Designing a minibinder for a carboxysome shell protein

The target is a bacterial carboxysome shell protein.

Target sequence: MAKQAVGIIETRGLVSLIEASDAALKAADVSMLGWTKIGSGLVTGFFAGDVAAVKAGVDAGAEAASQVGEVASTQVIPRPHEDLSGLVEM

Starting binder sequence: SNAVVEMFRAAIKNIDEIDEEELEEEFKAETDLSDEGVKATVKFMLKAAENLKKFLEEWIEEEENN

Predicted starting complex, target first:
Amino acid sequence: MAKQAVGIIETRGLVSLIEASDAALKAADVSMLGWTKIGSGLVTGFFAGDVAAVKAGVDAGAEAASQVGEVASTQVIPRPHEDLSGLVEM
Amino acid sequence: SNAVVEMFRAAIKNIDEIDEEELEEEFKAETDLSDEGVKATVKFMLKAAENLKKFLEEWIEEEENN
């Protein structure tokens, strides 16, 4: 299975994160990997898909969350460095 | 990618530190959900956090074994 890019949306409060997640899932072909609590009221959702889908989902999610609360940060991590050993050049 | 690995390790630590009762209190403070609704949401969110932890652990293992 192809490696996926990871999208990250950090919000203040869970309601904003739920809104971001709903919008991201609707706007792009991404799946939600899960979430974590960071502290001080900050929560973070993680999403996966190809890089274009993840960028679109994070953009849509952050926009939607900003309408109901604070978006602290967003980040897109491209697919992990492709395993060159899978192409083994000896 | 070392910076990415360190970020993911921090996220795993944060997941391990999630306290169910504290999460329930935070949900109650943020929403109008009933006690049953809060408990159901918290249960789902804990499972989602555990799923993320497994993904991040696999990512780190692949990176460090490369």

Every structure and binding outcome here is a prediction, with no affinity measurement behind it.

What does E22Y/F27V/M45Y do to the starting binder? It is expected to reduce affinity, so the starting design remains the baseline, the best design so far. There, binder M45 lies against target W35 and shares a backbone hydrogen bond with it, F27 rests on target L14, and E22 grazes target K37. The mutant cannot be placed reliably on the target. A rigid tyrosine may fit poorly beside W35, or valine may be too short to reach L14, but these effects cannot be separated.

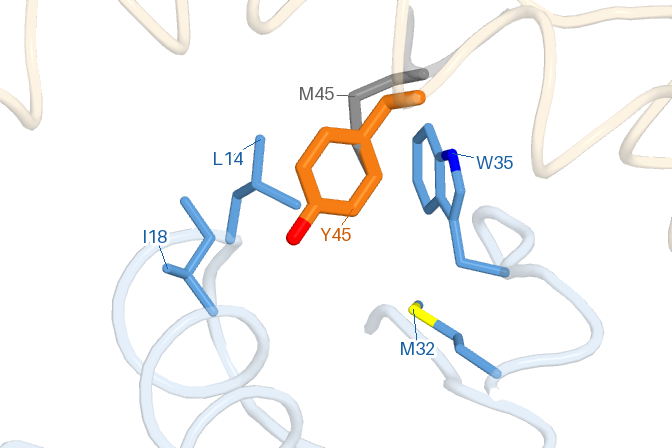
M45Y beside target L14, I18, M32 and W35, with the old side chain gray, the new one orange and target residues blue. The close-ups each come from a single predicted structure, whose polar contacts are dashed; the discussion ignores those that don't recur across predictions.

How does F8Y/A11G fare? It ranks lower than the baseline and is dropped. Binder F8 sits against target F46 and I77, while A11 lightly touches target T36 and F46. No dependable binding mode emerges for the mutant. Plausibly, tyrosine puts a hydroxyl in a greasy patch, while glycine removes a small contact and loosens the first helix.

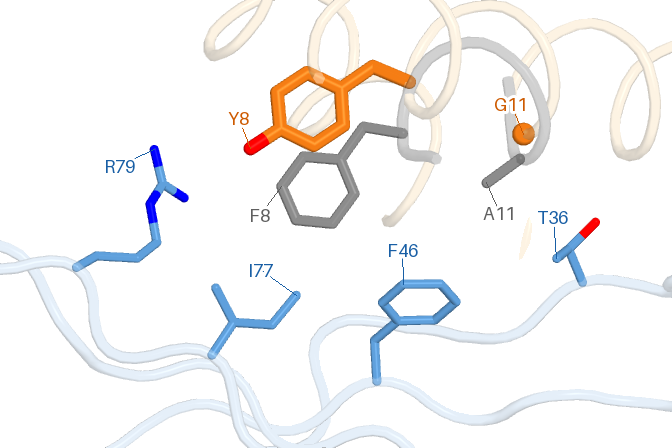
F8Y and A11G with target T36, F46, I77 and R79.

What happens with F27L/A48L? Predicted affinity is higher, and this mutant becomes the baseline. Binder L27 keeps the contact that phenylalanine makes with target L14. In the third helix, A48 only brushes target L33, G34 and W35, whereas L48 settles against G34 and W35. Binder M45 also gains a contact with target L14. Leucine probably fills the room that the target's glycine leaves beside the tryptophan, although neither mutation is tested alone.

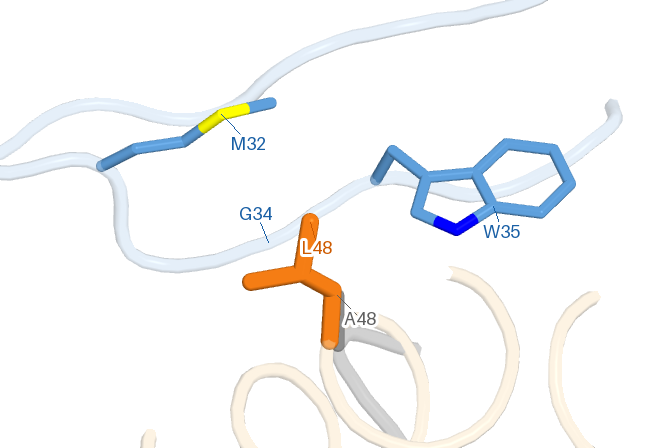
A48L with target M32, G34 and W35.

Where does I18L/L52G/W59Y rank? Lower than the baseline, which stays as it is. Before the change, binder I18 touches target W35, and W59 lies on target V6 and I77. Binder L52 covers target L33, G34, W35 and F46, with a hydrogen bond between its backbone and that of L33. The mutant's position on the target is uncertain. Removing the side chain at 52 with nothing to replace it may leave a hollow, though the other mutations could contribute.

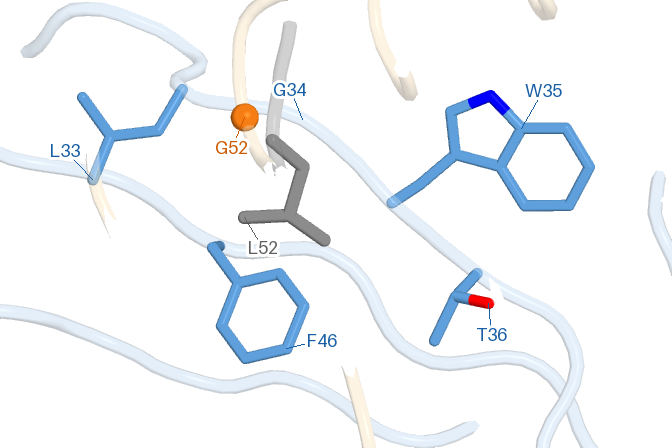
L52G with target L33, G34, W35, T36 and F46.

What is the effect of N14V/L23V/E30K/E63I? It is predicted to destabilize the complex greatly and is discarded. In the baseline, binder E30 nestles against target G13 and L14 and hydrogen bonds to the backbone of L14 and V15. Binder N14 touches target K37, L23 touches target W35, and E63 has no lasting partner. The mutant yields no trustworthy arrangement. E30K is one suspect, since backbone NH groups at the start of a helix suit a carboxylate, and lysine cannot accept their hydrogen bonds.

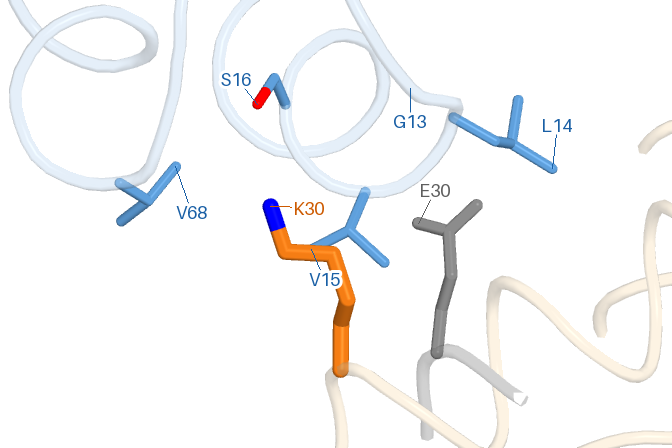
E30K with target G13, L14, V15, S16 and V68.

How does E17A/I18L/E57Q/E63A compare? The calculation favors it, and all four mutations are carried forward. In the binder's first loop, I18 contacts target W35, while L18 reaches both W35 and K37. Binder positions 17, 57 and 63 make no consistent contact before or after. Elsewhere, binder E58 picks up target M1, and W59 loses target V6. Leucine's shape may suit this spot, but the removal of negative charge could matter too.

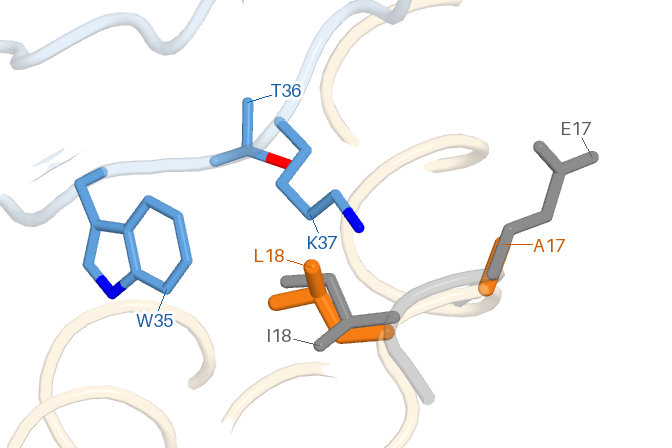
I18L and E17A with target W35, T36 and K37.

What follows from N14D/E21K/T31S/W59Y? Predicted affinity is lower, and the baseline holds. Binder N14 now both touches target K37 and hydrogen bonds to its backbone, whereas D14 lies against target I38 instead. Binder position 21 stays clear of the target, S31 loses a faint contact with target V15, Y59 meets target P80 as W59 does, and E26 gains a contact with target K37. Aspartate lacks asparagine's hydrogen bond donor, which may account for part of the loss.

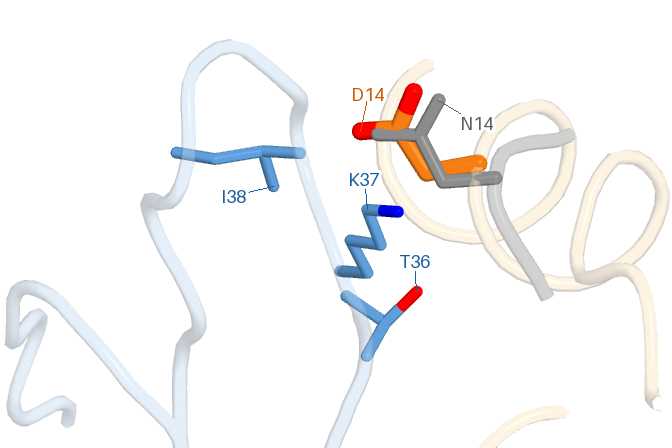
N14D with target T36, K37 and I38.

And what of N14L/E58K? This pair is disfavored by the calculation and is not kept. Binder L14 likewise trades the hydrogen bond to target K37 for contact with I38, and K58 loses the glutamate's contact with target M1. Binder W59 gains target R79, while L48 loses target M32. Together with the aspartate mutant, this suggests that touching I38 from position 14 is a poor substitute for the backbone bond.

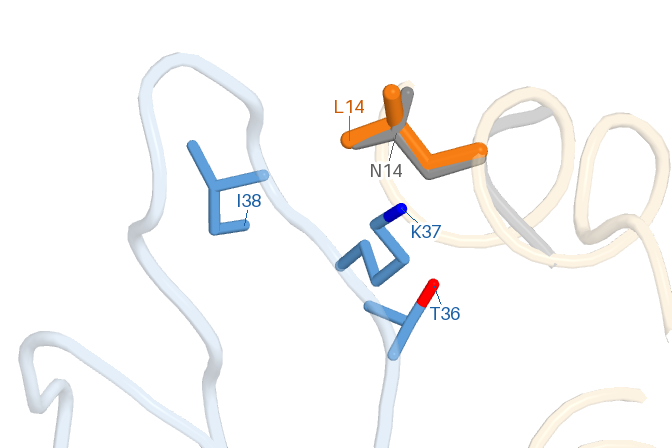
N14L with target T36, K37 and I38.

How does the complex respond to E30Y/L52Y? The mutant ranks far lower and is set aside. It replaces both binder E30, which bonds to the backbone of target L14 and V15, and L52, which fits against target L33, G34, W35 and F46. Its own contacts cannot be modelled with confidence. Tyrosine is probably a poor stand-in for the carboxylate at 30 and may be too bulky at 52.

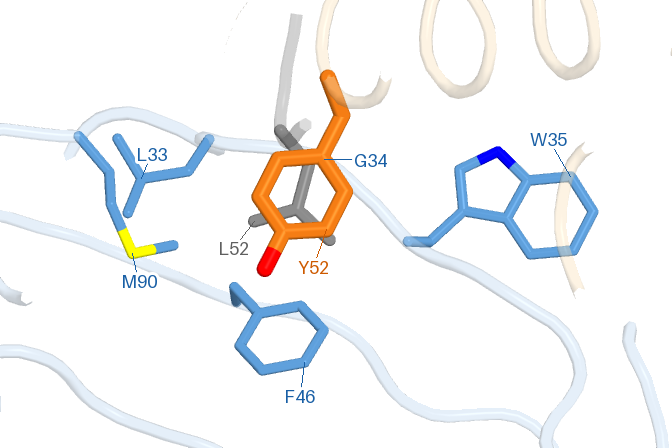
L52Y with target L33, G34, W35, F46 and M90.

What does L18Q/A49F/N65I bring? It is expected to reduce affinity sharply, leaving the baseline in place. Binder L18 and A49 both lean on target W35, with L18 also reaching K37, while N65 makes no regular contact. No convincing complex is found for the mutant. A polar glutamine may weaken the nonpolar cover around W35, and phenylalanine may crowd a space that fits alanine.

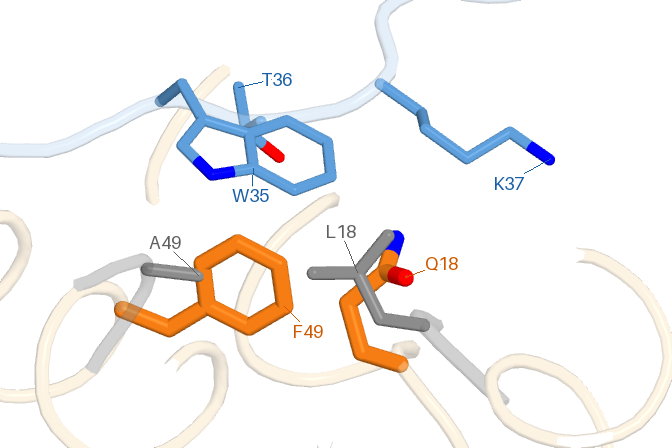
L18Q and A49F with target W35, T36 and K37.

How does L23K/L48K turn out? Predicted affinity is much lower, and neither mutation is retained. Both binder leucines press on target W35, and L48 also lies over target M32 and G34. The lysine version has no well-defined placement. A likely reason is the cost of burying charges around the tryptophan, with the positive target K37 nearby.

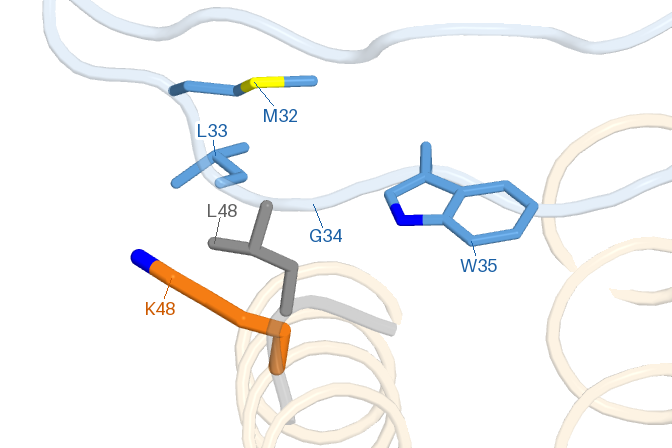
L48K with target M32, L33, G34 and W35.

What comes of A11Y/T31S/L52G? It is expected to enhance affinity greatly and becomes the new baseline. Where binder A11 only skims target T36 and F46, Y11 lies firmly against T36, I38, T44 and F46. Binder G52 gives up leucine's side-chain contacts but keeps the backbone hydrogen bond with target L33, and S31, like threonine, just grazes target V15. Binder E62 gains target K3, while F8 loses target F46 and M45 loses target L14.

L52G and T31S each appear in an earlier, lower-ranked mutant, so context seems to matter. The tyrosine may take over the covering of target F46 while glycine makes room for it, but no mutant isolates either effect.

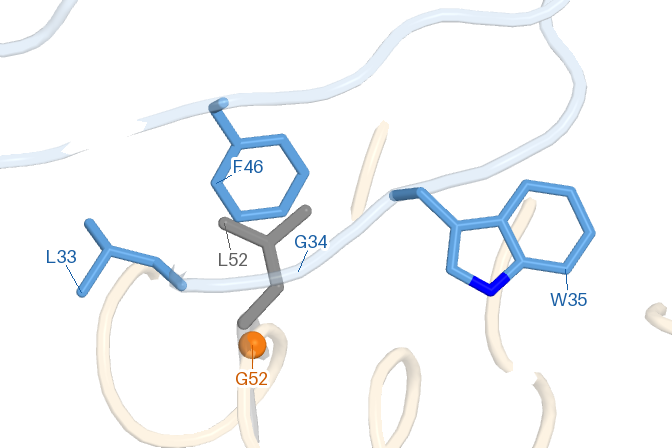
L52G with target L33, G34, W35 and F46.

Where does L23W/L56I stand? It is strongly disfavored by the calculation and is dropped. Binder L23 touches target W35, whereas W23 spreads across target L14, W35, K37 and V43. Binder I56 keeps leucine's contact with target F46, but E30 no longer rests against target L14. The added contacts do not explain the result; perhaps the large ring disturbs the fit of E30.

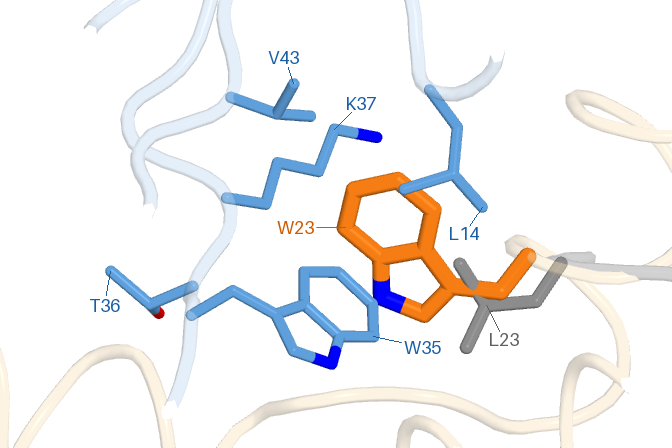
L23W with target L14, W35, T36, K37 and V43.

What if Y11A/L18I/L48A restores three starting residues? The mutant ranks far lower, so the baseline is unchanged. It removes the binder ring lying on target T36, I38, T44 and F46, trims the leucine over target M32, G34 and W35, and reshapes the one beside target W35 and K37. Its binding mode is unresolved. With glycine still at binder position 52, there is probably too little nonpolar bulk left to cover the target's strands.

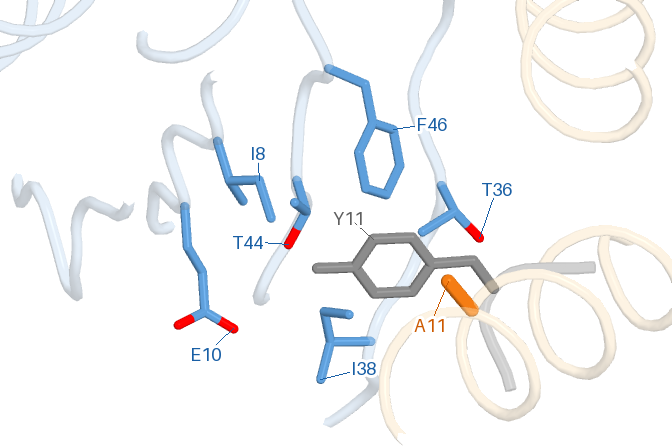
Y11A with target I8, E10, T36, I38, T44 and F46.

How does L18E/E30D/L46V perform? It is predicted to destabilize the complex severely and is rejected. Baseline L18 contacts target W35 and K37, E30 bonds to the backbone of target L14 and V15, and binder L46 has no persistent contact. The mutant cannot be positioned with any certainty. Aspartate keeps the charge at 30 but may fall short of that backbone, while glutamate at 18 brings a charge next to the tryptophan.

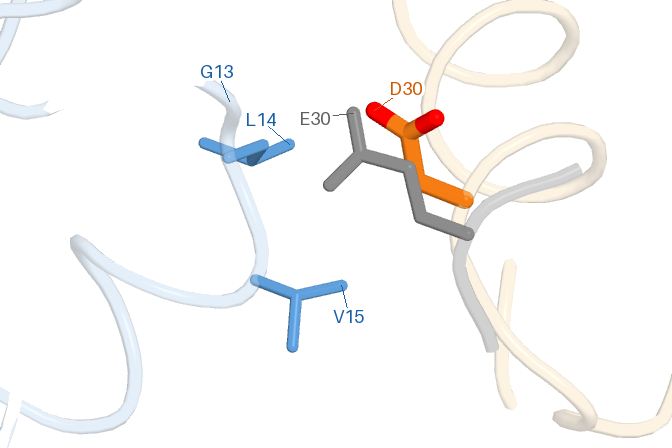
E30D with target G13, L14 and V15.

What is the result of F8N/N14Q? Predicted affinity falls steeply, and the baseline stays. Binder F8 rests on target I77, while N14 fits against target T36 and K37 and bonds to the K37 backbone. There is no reliable model of the new contacts. Asparagine at 8 presumably sacrifices hydrophobic contact, and glutamine at 14, though still an amide, may be too long for the same hydrogen bond.

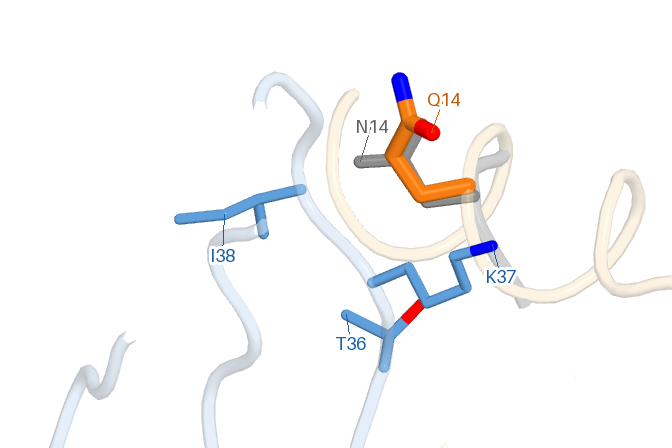
N14Q with target T36, K37 and I38.

How does the calculation treat N14E/I15M/L18I? It disfavors the mutant heavily, and nothing is carried forward. Binder E14 only brushes target T36 and K37 and lacks asparagine's bond to the backbone, while I18 keeps target W35 but loses K37. Binder M15 retains isoleucine's contact and backbone hydrogen bond with target T36 and adds F46. Farther away, binder A63 gains target P80, M7 loses target I8, and E62 loses its salt bridge to target K3. The looser hold around K37 may outweigh the gains.

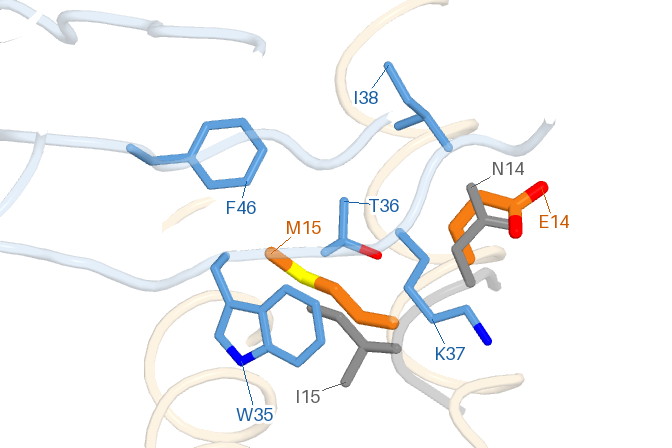
I15M and N14E with target W35, T36, K37, I38 and F46.

What does M7E/L18V/E22D/E30L do? It is expected to reduce affinity greatly and is not adopted. Binder E7 exchanges methionine's contact with target I8 for a hydrogen bond to target Q75. Binder V18 loses target W35 and hardly reaches T36 and K37, and D22 forfeits the salt bridge to K37. Binder L30 still touches target L14 but makes no hydrogen bonds to the backbone there. Although binder M45 regains target L14, Y11 loses target T36 and N14 lets go of target K37. Several weakened anchors probably share the blame.

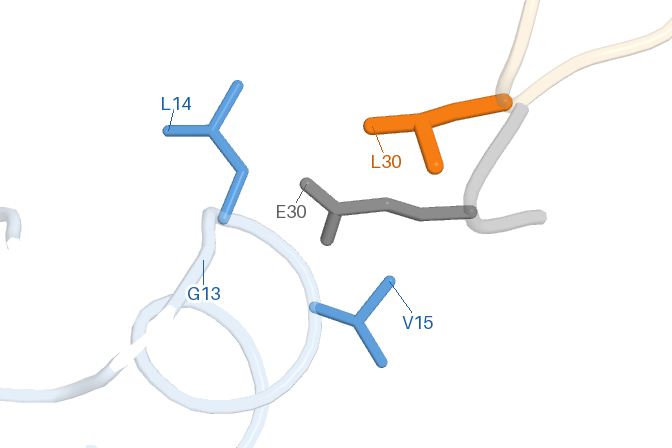
E30L with target G13, L14 and V15.

The best design overall carries A11Y/E17A/I18L/F27L/T31S/A48L/L52G/E57Q/E63A. It ranks far higher than the starting binder, and its interface is predicted with confidence.

Final binder sequence: SNAVVEMFRAYIKNIDALDEEELEEELKAESDLSDEGVKATVKFMLKLAENGKKFLQEWIEEAENN

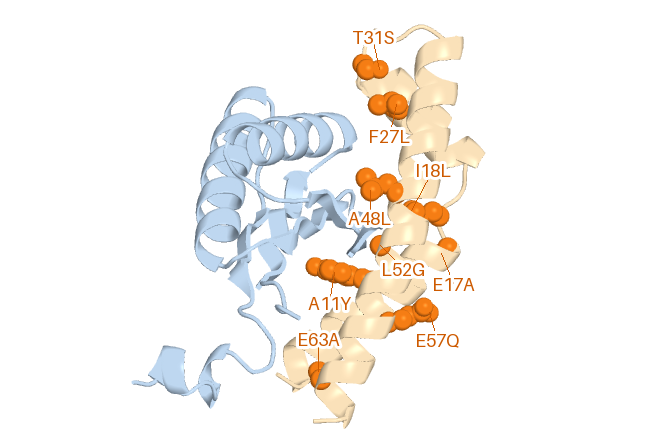
The whole final complex, with the target pale blue, the binder pale orange and side chains that differ from the start as orange spheres.

What, then, does this target want from a binder? The predictions favor nonpolar cover for its exposed strands. Binder L18, L23, M45, L48 and A49 surround target W35, while Y11 and L56 cover target F46, with the large ring at 11 accompanied by glycine at 52. Hydrophobic residues at binder positions 4, 7, 8, 27, 55 and 59 extend this surface.

They also favor precisely sized polar groups: binder N14 for the backbone of target K37, and E30 for the backbone of target L14 and V15. Binder I15, M45 and G52 add backbone hydrogen bonds, E22 and E26 form salt bridges with target K37, and E62 pairs with target K3.

Because the mutations come in groups, the warnings for single positions are inferences. The predictions disfavor mutants that replace binder N14 or E30, put charged or polar residues in place of the leucines around target W35, introduce large rings at binder positions 23, 45, 49 or 52, or leave both 11 and 52 small.